Q: The target is large ribosomal subunit protein uL24: MGKTRIKKGDLVQVITRVRGRRNADGTKTSDLGKQGKVLEVIAETDRVLVEGVNRIKRHTKARPGVEGGIVEREAPIHISNVQLVDPETKKPTRVGIRTEQVERDGRTKTNRIRVAKRSGKDI

The starting nanobody, numbered sequentially, is: EVQLVESGGGLVQPGRSLTLSCAASGFTFLLYDMGWYRQAPGKQRELVAAIDSETPKYADSVKGRFTISRDNAKNSIYLQMNSLRPEDTALYYCAATSFFDDALYWGQGTQVTVSS

Here is the predicted structure of the unmutated complex.
């Protein structure tokens, strides 16, 4: 229903508070407002991995062939926490659809192209 | 329920090739690191090849001969084994591990026998 507008490689911005951590000075760290590229889309749970967003650190034990230590990776966040960013203006944008006809394999096919509504540019 | 199902094992002559497959289900595949392990009779289970989302790693004994690959659309990993040697004879296991919840899963294994 609302799960098909974000694709791998899209630039998105975090628009809600995803998680927070307290810093040593008592302030909380949040991903709100961060921009990052979509690394993966997890359609079955409507989640995404966003570069630099929701990073989790874990200590891993050393094993044969694997060095132990602190490993950090992006954890999934729900797509409702992000909004597509217009690659030209670098600002969040609503998305429209335009169509174009192309020939492929001798047949006419309709392409649906996402368009940033604020700038009018293709995404 | 988590399942890892290996296939593609068999008896082959030295110098020949085999491709192993592992089909996974019951978990969000792209969030798991995947790998191939093997165990020969009387030996400990050893890593053969592993792949996270991007980067393969190999045991020294198989570098240049084996290639691991991953197809997230099919929830599968593969092991292309070229230039097989008698010492590659083992039961080959698919394994899946999650960075986020410390899960570790094993398949039942597929036998590879390299013999004249």

A: All structures and binding effects here are predicted rather than measured.

Q: What does T55->V do in the binder's CDR2?

A: The starting design has no reliable pose, so T55 has no contacts to describe. The variant comes out about level in the prediction and is no easier to place. The start remains the current lead.

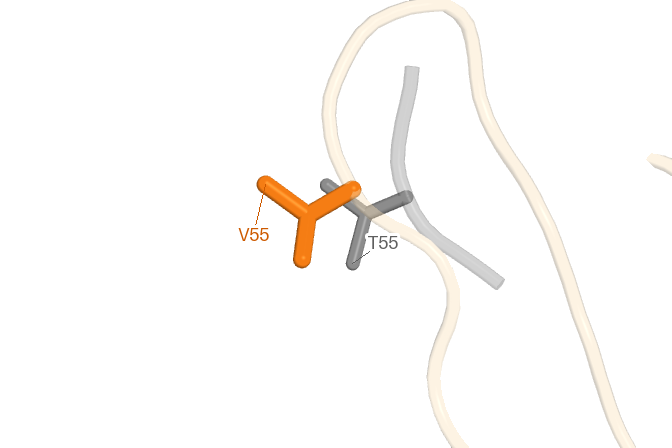
T55->V, with the old side chain gray and the new one orange; target residues, blue in close-ups, are too distant to appear. Throughout, dashed lines are the polar contacts of just the one model drawn; a bond that most other predictions lack is treated as absent in the text.

Q: What about L31->A in CDR1, with F99->M and F100->I in CDR3?

A: Again the old contacts are unknown. This variant scores below the current lead and is dropped. It also lacks a dependable pose, so contacts cannot explain the loss.

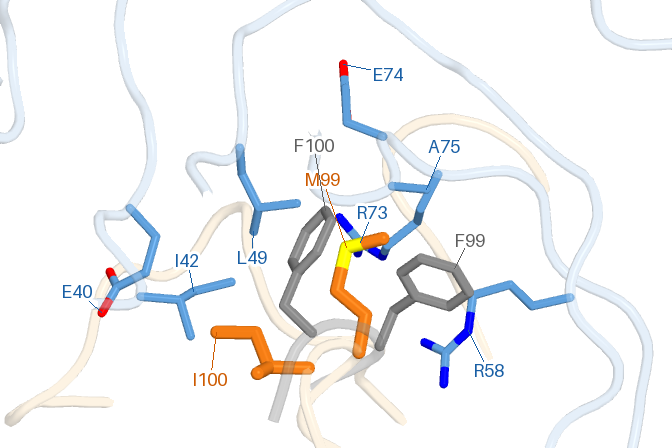
F99->M and F100->I, with the old binder overlaid on the new pose, near target E40, I42, L49, R58 and R73 to A75.

Q: And D52->E and T55->V in CDR2, with S98->G in CDR3?

A: None of the old residues has a known partner. The trio is predicted to bind more tightly and becomes the current lead. A defined pose appears, with binder E52 lying against target T60 and forming a salt bridge to target R63, while V55 and G98 make no lasting contact. Glutamate's extra reach may help, but the credit belongs to the set.

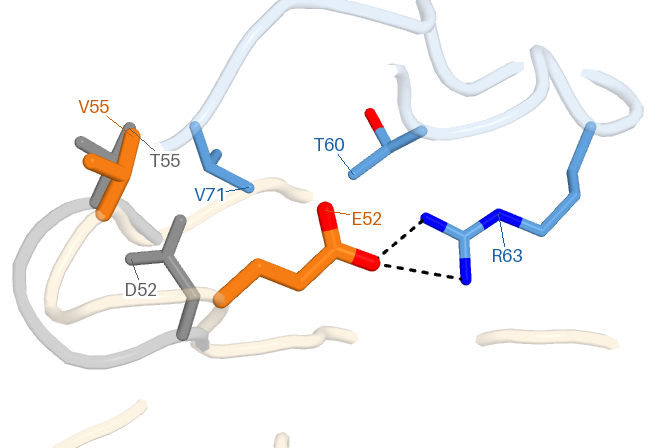
D52->E and T55->V, with the old binder overlaid on the new pose, near target T60, R63 and V71.

Q: What happens with E52->L, D101->T and A103->K?

A: E52 holds target T60 and R63, and the two CDR3 residues have no stable contacts. Predicted binding is essentially unchanged, so the current lead stays. L52 meets target V66, binder D33 pairs with target R63, and binder Y37 engages target P64. These gains may offset contacts lost here and elsewhere.

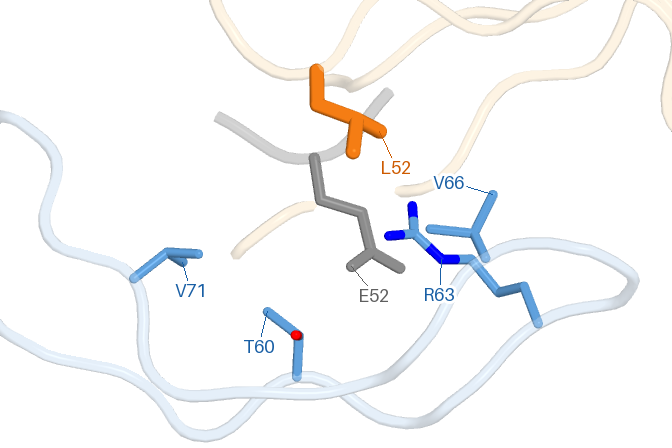
E52->L beside target T60, R63, V66 and V71.

Q: How does K57->R fare in CDR2?

A: K57 hydrogen-bonds to target T60 and rests on V66. Arginine comes out ahead in the prediction and is kept. It only brushes target T60 and V66 to V71. Elsewhere, binder G98's backbone gains a hydrogen bond to target R58, and binder D33 loses a salt bridge to target R73. These contacts do not clearly explain the gain.

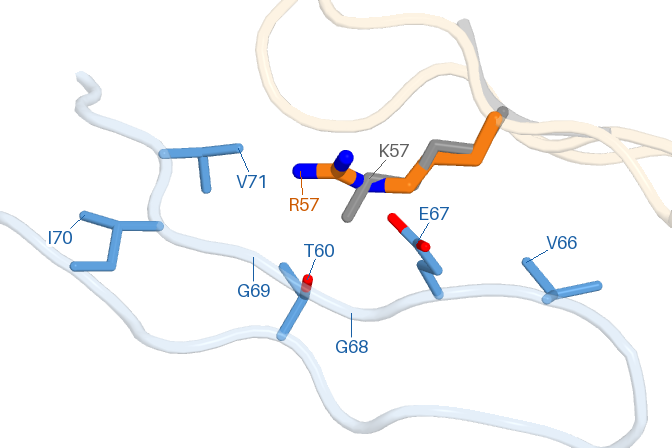
K57->R beside target T60 and V66 to V71.

Q: What about D102->G in CDR3?

A: D102 has no consistent target partner. The change is predicted to strengthen binding and joins the current lead. G102 has no partner either, but binder D33 regains target R73 and binder R57 hydrogen-bonds to target G68's backbone, while the G98 bond goes. The effect is probably indirect, perhaps through loop flexibility.

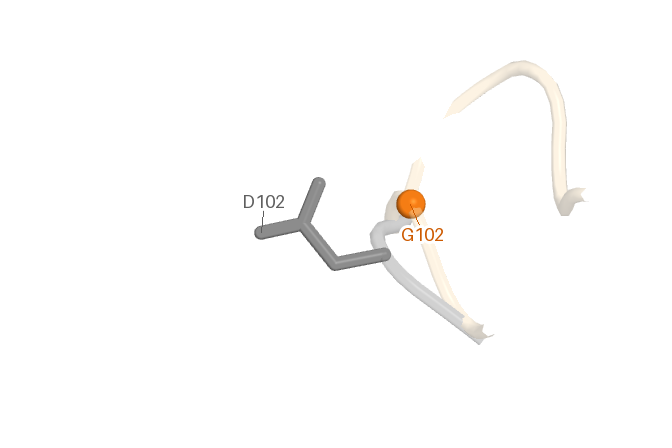
D102->G, with no target residue near enough to draw.

Q: And D33->N, Y58->E and A103->K, one in each CDR?

A: D33 pairs with target R73, Y58 grazes target G65 and V66, and A103 has no regular contact. The combination scores above the current lead and replaces it. N33 skims target T60, E58 skims G65, and K103 stays free. Binder E54 now makes the salt bridge to target R73, and binder R70 no longer sits near that like charge. Better charge pairing may contribute, though no single change is isolated.

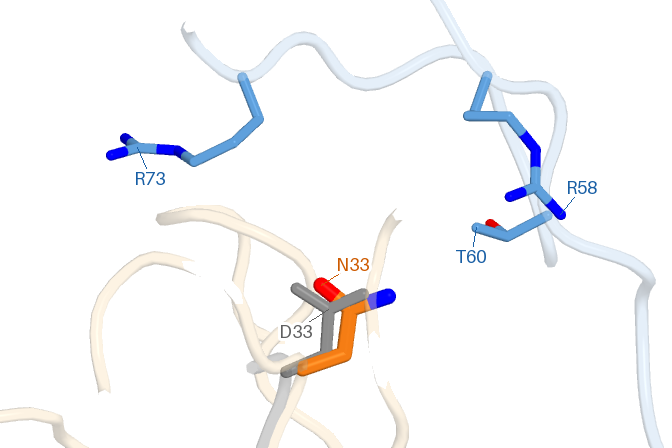
D33->N near target R58, T60 and R73.

Q: What comes of E52->R, S53->F and F99->Y?

A: E52 engages target T60 and R63, S53 hydrogen-bonds to target E72's backbone, and F99 lies against target R58 and V71 to R73. The variant is predicted to bind far more weakly and is discarded. It has no reliable pose. Arginine facing target R63 could be repelled, and phenylalanine cannot make serine's bond, but the causes cannot be separated.

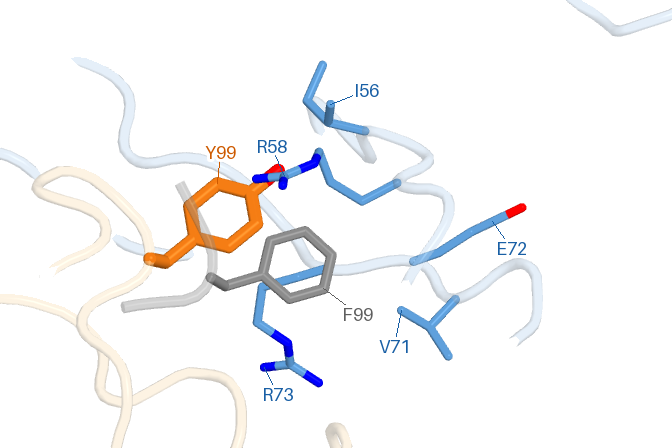
F99->Y, overlaid on the earlier pose, with target I56, R58 and V71 to R73.

Q: What does E54->R do alone?

A: E54, in CDR2, forms the salt bridge with target R73. Reversing its charge comes out far behind in the prediction, so glutamate stays. No convincing pose remains, plausibly because an attraction to that arginine becomes a repulsion.

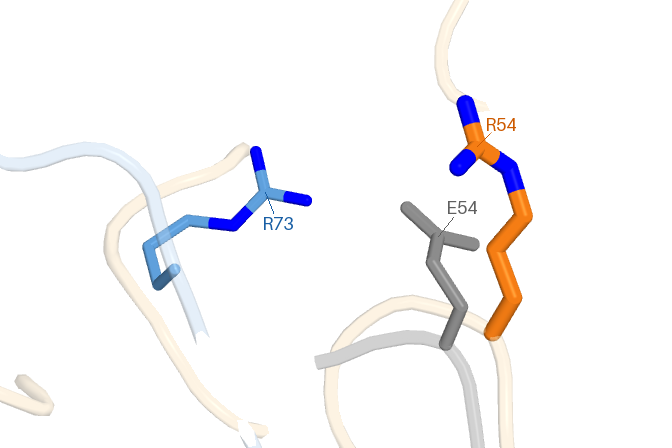
E54->R, overlaid on the earlier pose, with target R73.

Q: And next door, S53->K?

A: S53 bonds to the backbone of target E72, in a strand. Lysine scores far below the current lead and is rejected. The binder can no longer be placed reliably. A long, positive side chain probably fits poorly where a small hydroxyl meets the backbone, especially near target R73.

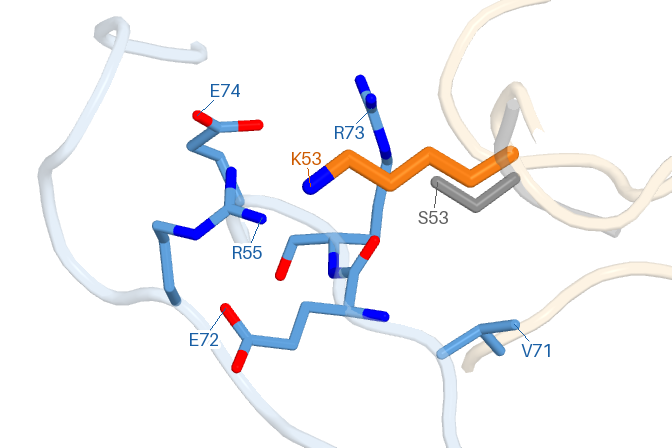
S53->K, overlaid on the earlier pose, with target R55 and V71 to E74.

Q: How about T28->L in CDR1, with S53->G and R57->Y?

A: T28 rests on target E40 and I42, and S53 bonds to target E72. R57 bonds to target G68, though near the like-charged R63. The set is predicted to weaken binding greatly and is dropped. The pose becomes uncertain. Losing the side chains that bond to the target's backbone may matter, but leucine could contribute too.

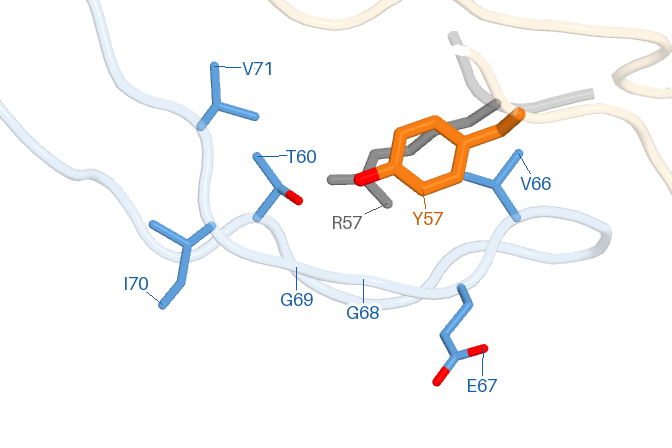
R57->Y with target T60 and V66 to V71.

Q: What does a round with L30->V, N33->I and F99->I give?

A: In CDR1, L30 sits against target L39 and L49, and N33 grazes T60. F99 covers target R58 and V71 to R73. The variant falls far behind in the prediction, and the current lead holds. The pose shifts: V30 moves to target E40 and I42, I33 brushes V66, and I99 keeps only R73. The smaller, branched residues at 30 and 99 may fill their patches less well.

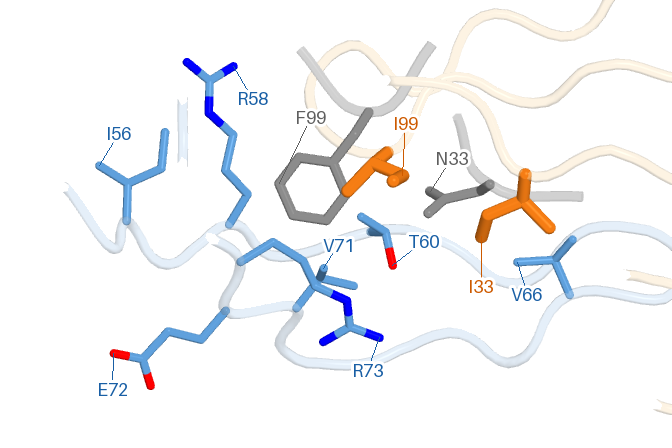
F99->I and N33->I among target I56, R58, T60, V66 and V71 to R73.

Q: And L30->R by itself?

A: L30 contacts target L39 and L49. Arginine is predicted to bind about equally well, so leucine stays. R30 keeps both contacts, hydrogen-bonds to target L39's backbone and forms a salt bridge with target E40, but approaches the target's positive K8 and R73. Its long stem may stand in for leucine while the charge effects cancel.

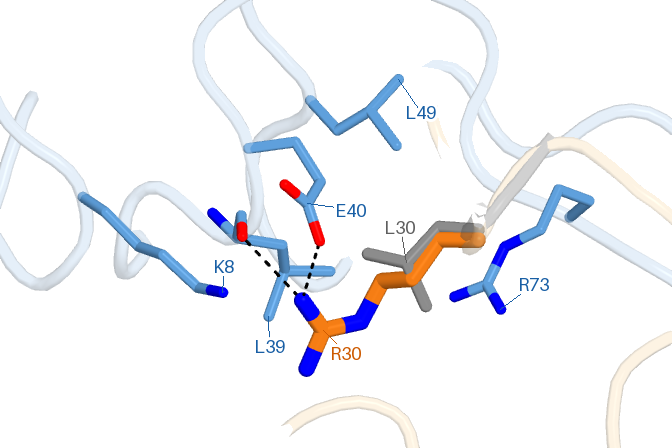
L30->R with target K8, L39, E40, L49 and R73.

Q: What about L30->F, R57->K and F99->R?

A: L30 touches the target's leucine pair, R57 its G68, and F99 the patch including R58 and R73. This set scores far below the current lead and is not kept. There is no trustworthy pose. Putting arginine beside target arginines is a plausible cause, although the other changes may share the blame.

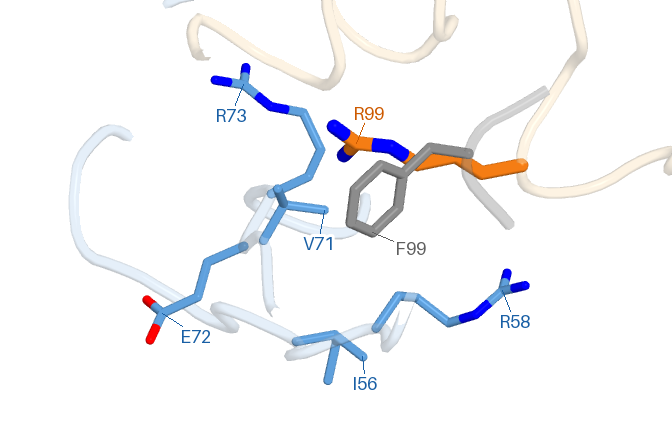
F99->R, overlaid on the earlier pose, with target I56, R58 and V71 to R73.

Q: How does F99->W compare?

A: F99 lies on target R58 and V71 to R73. Tryptophan is predicted to bind more weakly, so phenylalanine remains. W99 touches the same residues, while binder F100 trades target E74 for P76. The larger ring may nudge its neighbour out of a better position.

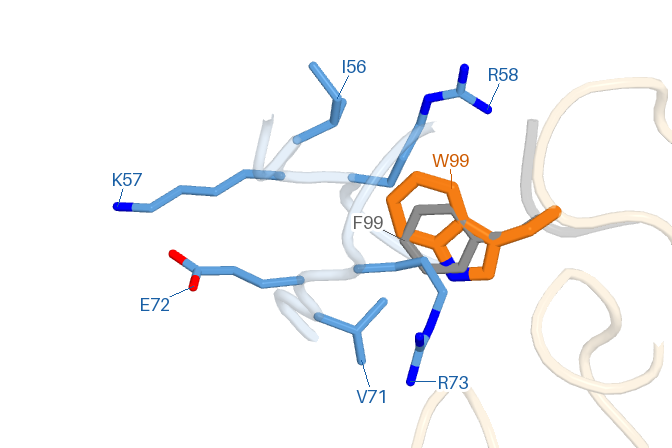
F99->W with target I56 to R58 and V71 to R73.

Q: And F99->W together with E52->Y and A59->L?

A: F99 covers that same patch, E52 holds target T60 and R63, and A59 in CDR2 lightly touches target G65 and V66. The variant comes out far behind in the prediction and is set aside. Its pose is unresolved. The drop exceeds that of tryptophan alone, suggesting an added cost from lost charge or extra bulk in CDR2.

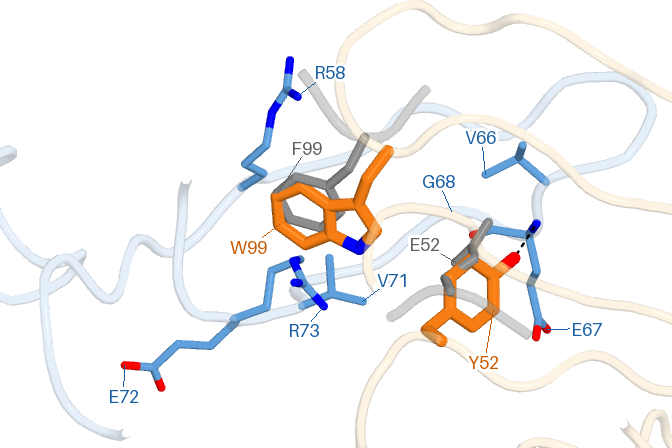
F99->W and E52->Y with target R58, V66 to G68 and V71 to R73.

Q: What does S53->H do?

A: S53 makes its hydrogen bond to target E72's backbone. Histidine is predicted to weaken binding sharply, and serine is retained. H53 contacts target V71 and hydrogen-bonds to R73, but binder E54 loses its salt bridge and binder V55 loses target V71. The ring seems to gain contacts at its neighbours' expense.

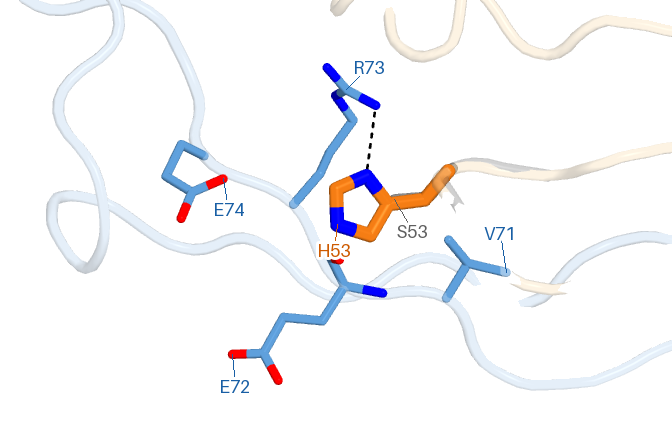
S53->H beside target V71 to E74.

Q: What about L30->F, R57->T and A59->Q?

A: L30 rests on target L39 and L49, R57 bonds to target G68, and A59 grazes target G65 and V66. The variant scores far below the current lead and is dropped. No dependable pose emerges to explain why, though threonine may be too short to replace arginine's bond.

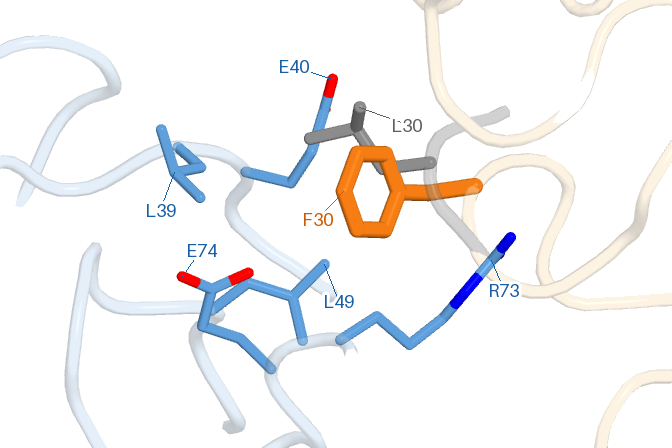
L30->F with target L39, E40, L49, R73 and E74.

Q: Which design is best overall?

A: The one carrying D33->N, D52->E, T55->V, K57->R, Y58->E, S98->G, D102->G and A103->K. Its interface is modelled with confidence, and it is predicted to bind far more tightly than the start.

Its sequence is: EVQLVESGGGLVQPGRSLTLSCAASGFTFLLYNMGWYRQAPGKQRELVAAIESEVPREADSVKGRFTISRDNAKNSIYLQMNSLRPEDTALYYCAATGFFDGKLYWGQGTQVTVSS

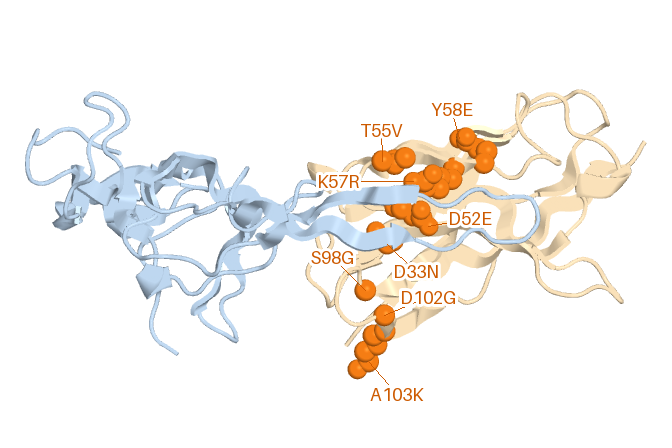
The final complex, target pale blue and binder pale orange, with side chains that differ from the start as orange spheres.

Q: What does this target want from a binder?

A: The predictions favor acidic CDR2 residues facing the target's arginines: E54 for R73 and, less certainly, E52 for R63. Between them they favor a small serine that bonds to target E72's backbone. Binder V55 rests on target V71, and arginine is preferred to lysine at binder position 57, beside target G68. Framework L47 and D60 also meet that target loop.

In CDR3, the favored design lays F99 across target R58 and V71 to R73, and F100 against target I56 and R73 to A75. In CDR1, T28, L30 and L31 cover the largely hydrophobic patch around target L39, I42, L49 and P76, with arginine tolerated at 30.

The predictions argue against a positive charge at binder position 54, bulk at 53 and a larger ring at 99. New contacts appear to be worth little if they displace those their neighbours already make.